# Side-chain requirements of a minibinder against MnmA

The starting design is a 73-residue minibinder directed at the tRNA-specific 2-thiouridylase MnmA.

Target sequence: MSDAFLPGNGFDTYETQDKVLVSMDGSVDCGVVVRILQQQGFGVAGAVVQLAAGQSAWAAAARQAAEALGIECIVLKAEALADQPAEVLGSGNDARFAALLTAADKLGIQYIATGHHARVELGSDGVHTVCPAVDAALDESAALAALPQDTLARLLLPLGEFTAADVQEMAQDFKVNGTV

Starting binder: GRIRVEIFDPESSFAVESERVRILTKITEDRVKMLILRRDPGERPTISYISFERGGLSFEEIVRIAEDIVRSQ

Computed backbone of the complex, before any changes:
């Protein structure tokens, strides 16, 4: 069981629905997501999902990126995933998203977010659908296609309409540097 | 009123917002960039982005474009 550490600097004063837990990997994409959400007035915390003990360098890179962004970052140990076949862990990442939602619930956070280039649309029938990114060259929607409805209802994907040029421009404007 | 404008820099940045929409705008000599947050009650928020050539538009004209976008939501 991982110990959650709540972010400082007023994060606890946000309402549950105004907070987002961002999946961190040290990339420029993740940093841009954090900055977009901060600029739009959300309280932001980071989380890195560690699938095995040998991923300490990965978790360190994510924590370093979070420090540069001025947010807290927690490590989520998802040891149950260590022996899963690649097919189970592949593009779906169901256990990673479940870990993020469990942590979000414990921290009083309504939404999770990732840097995936994909979109989630809500149809008139109340069904959430994963849709391709606007920039087809960046599209990662296949990785999210199997996610449950309850997950999609809480998942924010701020980069779904961004081109590669948009991300670079935004990274420059926000002074975001990748750590990996 | 229903729509509020907050000017961060009178040459380069502002926000326009209503009850459910907030647009953050950054302006350079050549570009206008808008980050659009939509929050309907009980629904997940969405974030979209538009960027277009400034084309000689003044600051006030760009504010009006953002106001029109908010009104169309």
């Amino acid at each position: 069981m991982s110990d959650a550490f709540l972010p400082g600097n007023g994060f606890d004063t946000y309402e549950t629905q105004d907070k987002v837990l961002v999946s961190m990997d040290g990339s420029v994409d993740c940093g841009v997501v954090v900055r977009i959400l901060q600029q739009q007035g959300f309280g932001v915390a980071g989380a890195v999902v560690q699938l095995a003990a040998g991923q300490s360098a990965w978790a360190a890179a994510a924590r370093q990126a979070a420090e540069a962004l001025g947010i807290e970052c927690i490590v989520l140990k998802a040891e149950a995933l260590a022996d899963q076949p690649a097919e189970v862990l592949g593009s779906g990442n169901d256990a990673r998203f479940a870990a993020l939602l469990t942590a979000a619930d414990k921290l009083g956070i309504q939404y999770i977010a990732t840097g995936h280039h994909a979109r989630v649309e809500l149809g008139s029938d109340g069904v959430h659908t994963v849709c391709p990114a606007v920039d087809a060259a960046l599209d990662e929607s296949a990785a999210l296609a199997a996610l449950p409805q309850d997950t999609l209802a809480r998942l924010l994907l701020p980069l779904g309409e961004f081109t590669a040029a948009d991300v670079q421009e935004m990274a420059q404007d926000f002074k975001v540097n990748g750590t990996v | 009123g229903r729509i509020r404008v907050e000017i961060f820099d009178p040459e380069s940045s502002f926000a326009v917002e209503s009850e459910r929409v907030r647009i953050l705008t950054k302006i350079t000599e050549d570009r206008v960039k808008m980050l659009i947050l939509r929050r309907d009650p009980g629904e997940r928020p969405t974030i979209s982005y538009i960027s277009f050539e400034r084309g000689g538009l003044s600051f006030e004209e760009i504010v009006r474009i953002a106001e029109d976008i908010v009104r169309s939501q």

The binder presents its third, fourth and fifth strands to the target. Its Leu24, Leu35, Leu37 and Ile47 lie against a helix bearing target Ile36 and Gln40, while its Lys33 and Tyr49 meet another around target Glu169. Binder loop residues Arg39, Arg44 and Pro45 extend the interface. All structures here are computed, and each outcome reflects a prediction rather than a measured affinity. Each trial is compared with the reference, the best design up to that point.

## 1. Position 44

The predicted binding outcome for lysine in place of Arg44 is a wash. The loop arginine hydrogen-bonds to the backbone of target Val120 and Leu155; lysine bonds to Leu152 and Leu155 and rests on Tyr111 and Leu156. Either cation apparently suits these backbone groups, and the starting design remains the reference.

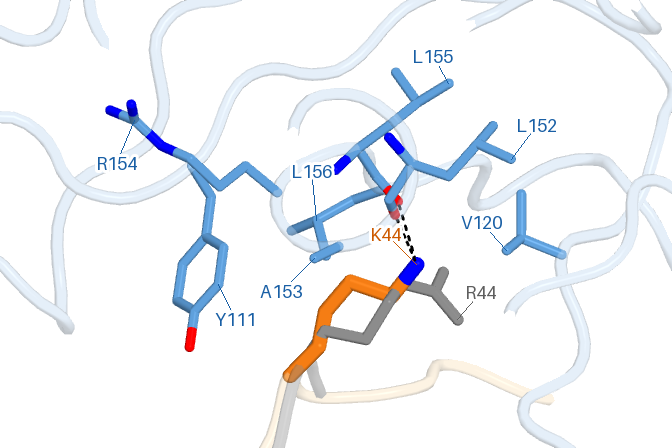
Lysine in place of Arg44 near target Tyr111, Val120 and Leu155, with the old side chain gray, the new orange and target residues blue. Each close-up shows one of several predicted models, with close polar atoms joined by dashes; the description keeps to bonds found in a majority of the models.

## 2. Position 13

For arginine in place of Ser13, the call is that predicted binding is up. Serine, on the second strand, has no lasting target contact. Arginine hydrogen-bonds to the backbone of target Ser2 and Ala4 and lies against Phe5, while binder Phe8 gains target Pro7. The longer side chain plausibly secures the target's N-terminal loop, and this design becomes the reference.

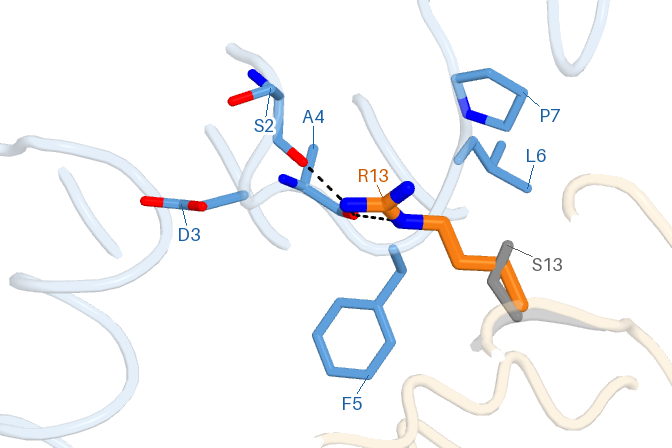
Arginine in place of Ser13 beside target Ser2, Ala4 and Phe5, with the old binder superimposed on the new pose.

## 3. Position 17

Modelling suggests that, with isoleucine in place of Glu17, the binder loses affinity. Neither residue holds the target from this second-strand site, so direct contacts offer no explanation. Elsewhere, binder Phe8 loses target Leu6 and Pro7, and binder Arg13 loses target Ser2. Glu17 stays.

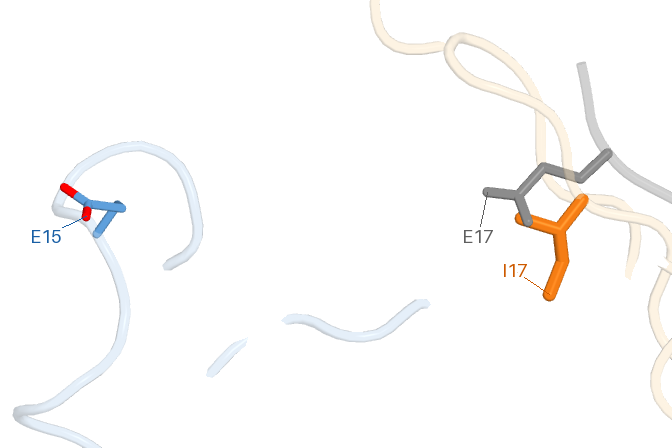
Isoleucine in place of Glu17, shown with target Glu15.

## 4. Positions 37 and 39

Isoleucine in place of Leu37, with lysine in place of Arg39, makes for a far worse predicted binder. On the fourth strand, isoleucine still touches target Gln40 and Phe42, and the loop lysine forms a salt bridge with target Asp18. Nevertheless, the pose shifts and contacts with the target's N-terminus are lost. Neither mutation can be blamed individually, and neither is kept.

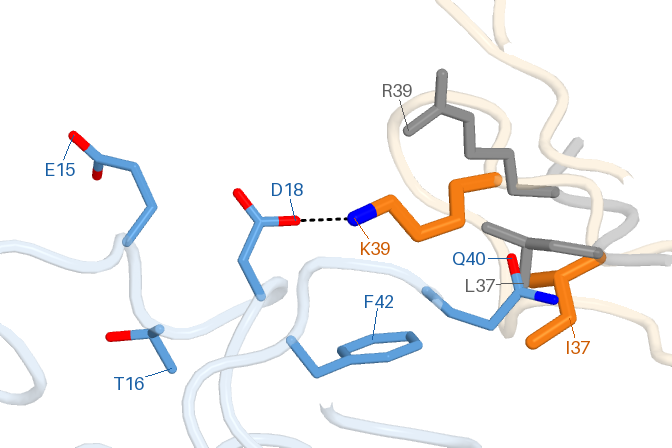
Isoleucine in place of Leu37 and lysine in place of Arg39, near target Asp18, Gln40 and Phe42.

## 5. Position 35

The computed outcome for tyrosine in place of Leu35 is a large loss. Leucine nestles against target Phe5, Ile36 and Gln40. Tyrosine preserves the backbone hydrogen bond to Gln40 but lies against target Phe162 and Met170 instead, in a shifted pose. The ring is probably too bulky for the original site, so leucine stays.

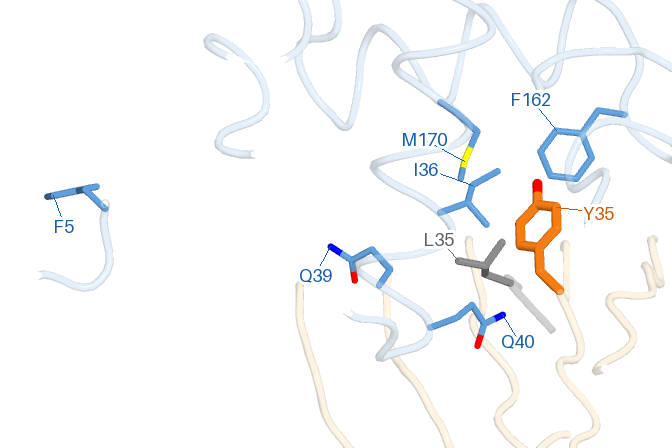
Tyrosine in place of Leu35 among target Phe5, Ile36, Gln40, Phe162 and Met170.

## 6. Positions 17 and 37

With glutamine in place of Glu17 and valine in place of Leu37, predicted binding is down. Position 17 remains out of contact, and valine still reaches target Gln40 and Phe42. The binder moves, however, and its Phe8 leaves target Leu6 and Pro7. This trial cannot separate the mutations, and both are dropped.

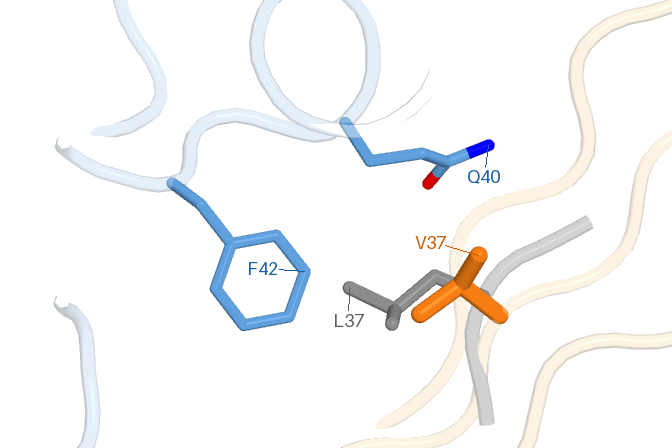
Valine in place of Leu37 beside target Gln40 and Phe42.

## 7. Position 26

Modelling indicates that, with alanine in place of Lys26, affinity falls. From the third strand, lysine hydrogen-bonds to the backbone of target Asp3, leans on Phe5 and forms a salt bridge with Asp173. Alanine does none of this. Both reach and positive charge seem useful in this acidic neighbourhood, and lysine is retained.

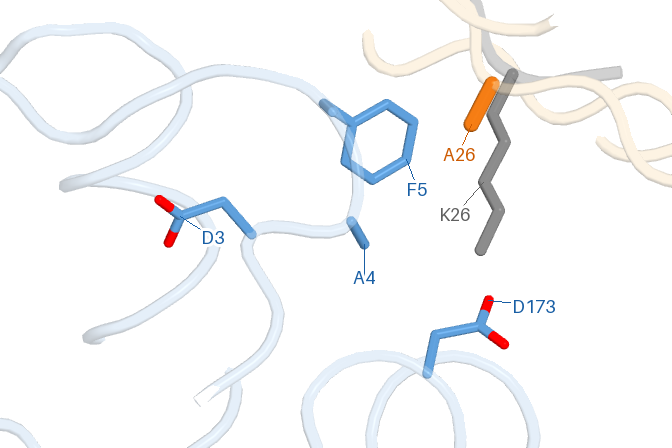
Alanine in place of Lys26 near target Asp3, Phe5 and Asp173.

## 8. Position 37

Valine in place of Leu37, now on its own, makes for a worse binder in the prediction. The shorter side chain keeps target Gln40 but loses Phe42, and the pose shifts. Valine alone could therefore account for the loss in trial 6. The reference is unchanged.

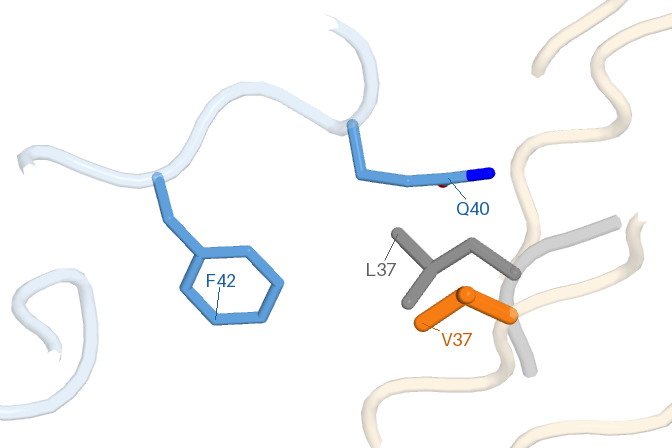
Valine in place of Leu37, with target Gln40 and Phe42.

## 9. Position 37

The predicted outcome for threonine in place of Leu37 is a loss. Threonine touches target Gln40 and Phe42 and adds a hydrogen bond to Gln40, yet the binder shifts again. Isoleucine, valine and threonine all branch next to the backbone, which suggests that leucine's shape matters more than simply reaching these partners. Leucine stays.

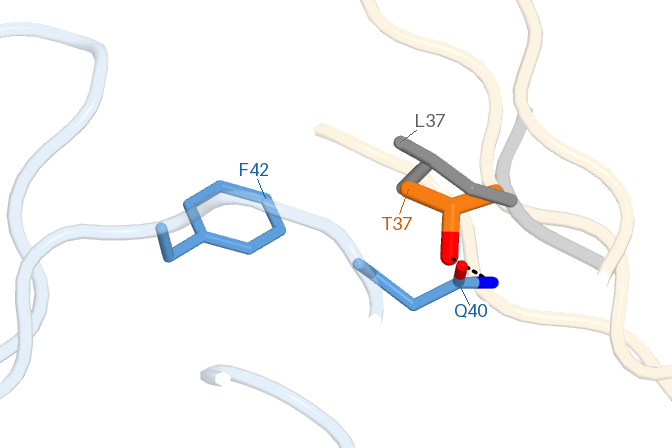
Threonine in place of Leu37 next to target Gln40 and Phe42.

## 10. Position 22

For tyrosine in place of Arg22, the call is that modelled binding is sharply down. The third-strand arginine lies against target Phe11 and Glu15 and hydrogen-bonds to the Gln40 backbone. Tyrosine exchanges these for target Gln39 as the pose shifts. A rigid, neutral ring seems a poor substitute for a flexible cation here, and it is discarded.

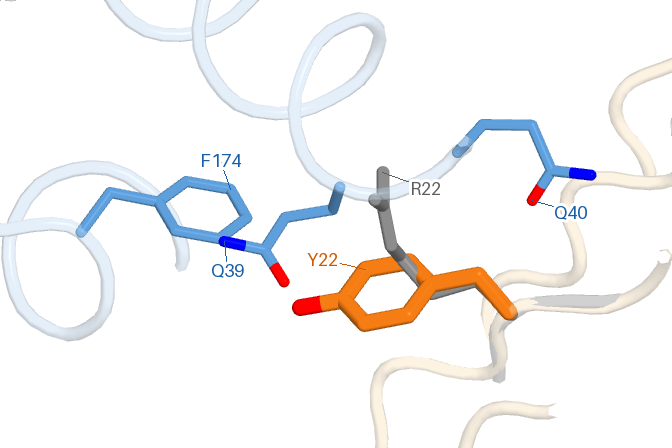
Tyrosine in place of Arg22 near target Gln39, Gln40 and Phe174, with the old binder superimposed on the new pose.

## 11. Positions 13 and 57

Modelling suggests that, with serine in place of Arg13 and lysine in place of Leu57, the binder loses affinity. Serine gives up target Ser2, Ala4 and Phe5, and the pose shifts. Loop position 57 makes no lasting contact either way. Trial 2 points to the missing arginine, although the lysine may contribute. Neither mutation is adopted.

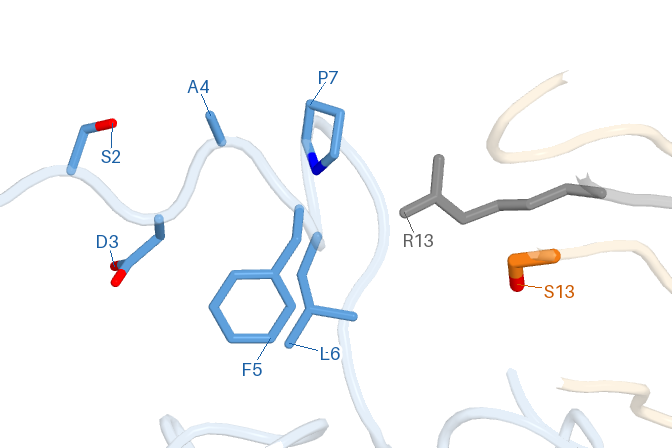
Serine in place of Arg13 beside target Ser2, Ala4 and Phe5.

## 12. Position 44

Lysine in place of Arg44, tested on the present reference, makes for an essentially unchanged predicted binder. As before, a backbone hydrogen bond moves from target Val120 to Leu152, while that to Leu155 persists. The exchange appears even, and arginine remains in the reference.

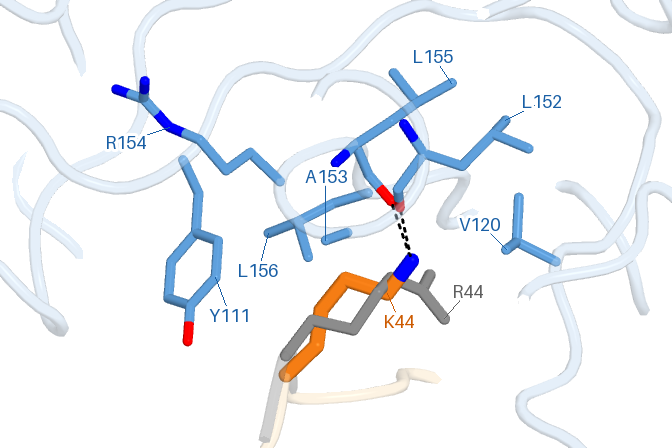
Lysine in place of Arg44 near target Val120, Leu152 and Leu155.

## 13. Positions 33 and 48

The computed outcome for phenylalanine in place of Lys33, with asparagine in place of Ser48, is a large loss. On the fourth strand, phenylalanine forfeits lysine's salt bridges with target Glu169 and Asp173. On the fifth, asparagine gains a hydrogen bond to target Glu161. The pose shifts. Lost charge pairing is a plausible but unisolated cause, and both mutations are dropped.

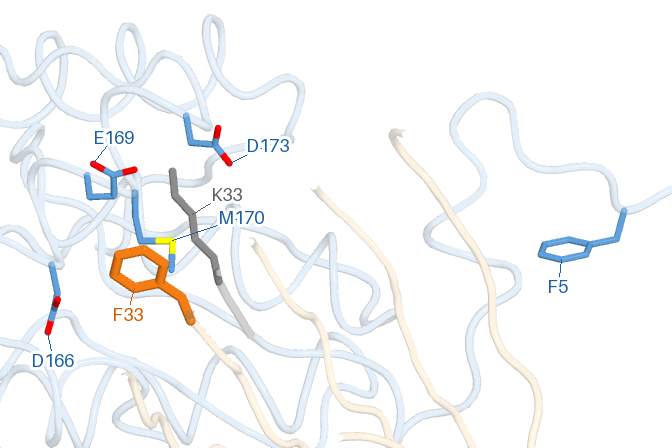
Phenylalanine in place of Lys33 near target Phe5, Glu169 and Asp173.

## 14. Positions 36 and 45

With leucine in place of Ile36 and alanine in place of Pro45, predicted binding is far down. Binder Ile36 only grazes target Gln40, and leucine makes no lasting contact. Proline fits against target Phe42, Tyr111 and Leu156, whereas alanine retains only Tyr111, in a different pose. Proline may both fill this hydrophobic site and stiffen its loop, though the mutations are not separated. Neither is kept.

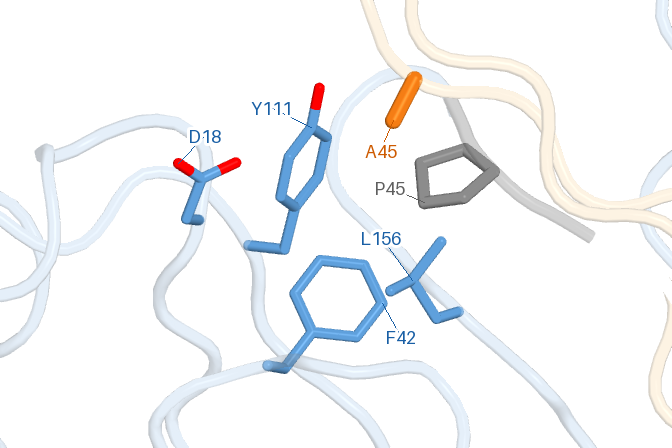
Alanine in place of Pro45 among target Phe42, Tyr111 and Leu156.

## 15. Positions 44 and 47

Modelling suggests that, with lysine in place of Arg44 and phenylalanine in place of Ile47, the binder gains affinity. Lysine repeats its earlier contacts. On the fifth strand, isoleucine touches only target Ile36, whereas phenylalanine also reaches Leu37, Gln40, Phe42 and Pro158. Since lysine alone is neutral in trial 12, the gain probably comes from the ring filling this largely hydrophobic pocket. Both mutations enter the reference.

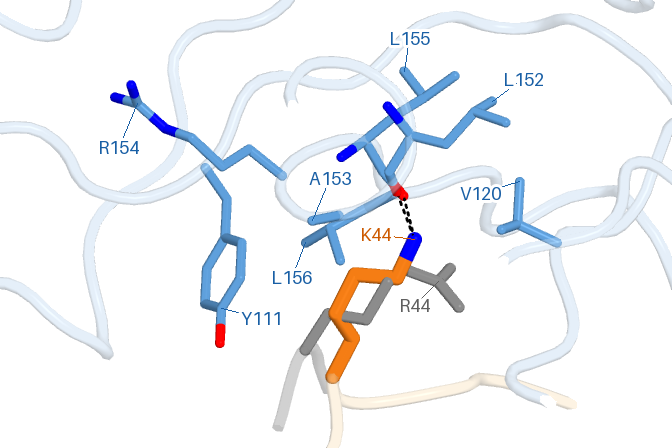
Lysine in place of Arg44 beside target Tyr111, Leu152, Leu155 and Leu156.

## 16. Positions 22 and 43

Lysine in place of Arg22, with alanine in place of Glu43, makes for a predicted binder of about the same strength. Lysine loses target Phe11 but preserves the hydrogen bond to the Gln40 backbone, something tyrosine fails to do. The loop glutamate only brushes target Tyr111 and Leu122, so alanine presumably sacrifices little. The reference stands.

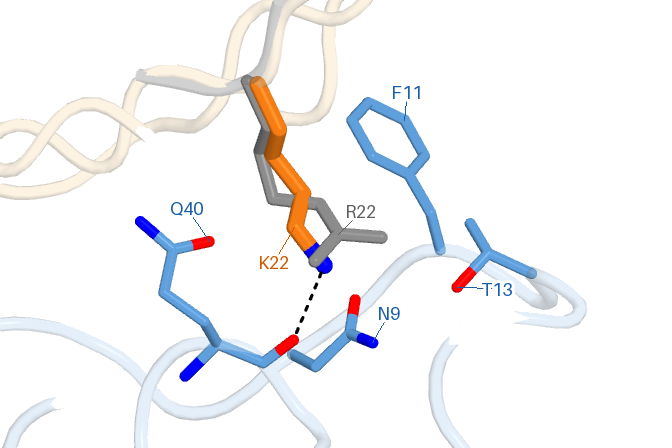
Lysine in place of Arg22 near target Phe11 and Gln40.

## 17. Position 13

The predicted outcome for glutamine in place of Arg13 is a loss. Glutamine holds none of target Ser2, Ala4 or Phe5, and binder Lys26 also loses its salt bridge with target Asp3. Polarity alone seems insufficient without arginine's reach and charge, so arginine stays.

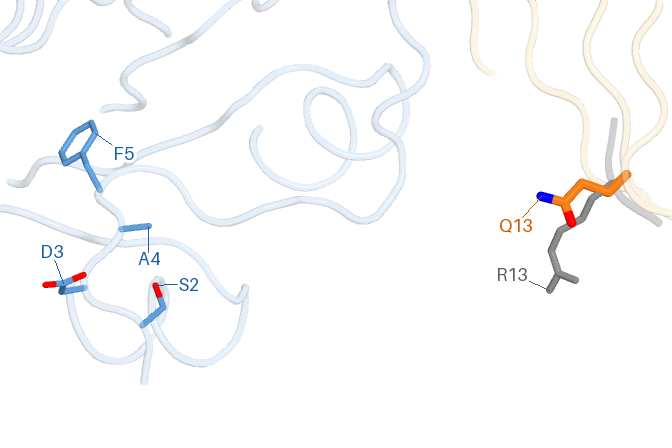
Glutamine in place of Arg13 beside target Ser2, Ala4 and Phe5.

## 18. Positions 13 and 47

For histidine in place of Arg13 and isoleucine in place of Phe47, the call is that computed binding is down. Histidine keeps target Ala4 and Phe5 but loses Ser2, while isoleucine retreats to target Ile36 alone. Both mutations thin the interface, and their shares are unresolved. Neither is carried forward.

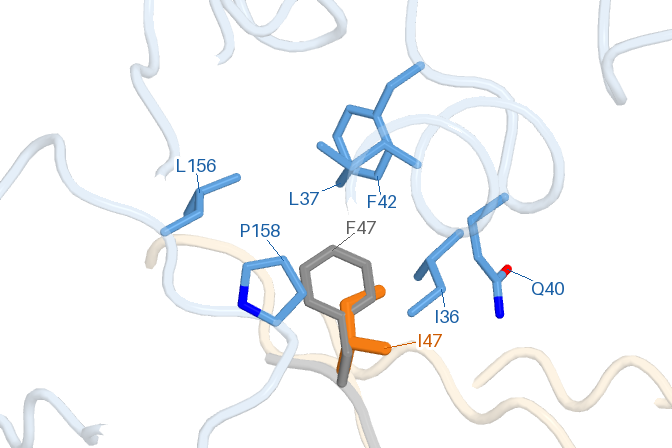
Isoleucine in place of Phe47 among target Ile36, Leu37, Gln40, Phe42 and Pro158.

## What the predictions favor

The best design is that of trial 15, carrying Arg13, Lys44 and Phe47. Its interface is confidently modelled, and it is predicted to bind far better than the starting design.

Final binder: GRIRVEIFDPESRFAVESERVRILTKITEDRVKMLILRRDPGEKPTFSYISFERGGLSFEEIVRIAEDIVRSQ

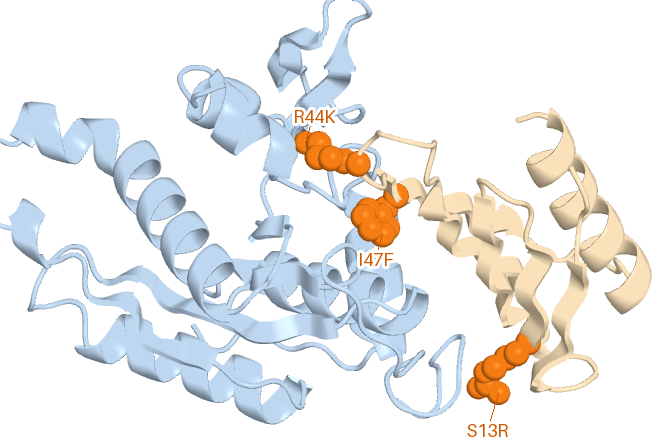
The final complex, with the target pale blue, the binder pale orange and side chains that differ from the start as orange spheres.

The predictions favor a closely fitted hydrophobic centre around target Ile36, Gln40 and Phe42, with binder phenylalanine at 47, leucine at 35 and 37, and probably proline at 45. Around this centre they favor long, positively charged side chains. Binder Arg13 and Lys26 hold the target's N-terminal loop, and binder Lys33 pairs with target Asp173. Arginine or lysine serves at 44, and apparently at 22, by bonding to the target backbone.

They disfavor tyrosine at binder positions 22 and 35, β-branched residues at 37, shorter neutral residues at 13 and 26, and isoleucine at 17, despite its lack of contact. Many weaker predicted binders loosen their hold on the target's N-terminus even when mutated elsewhere, so a new local contact is best judged by whether the rest of the interface survives it.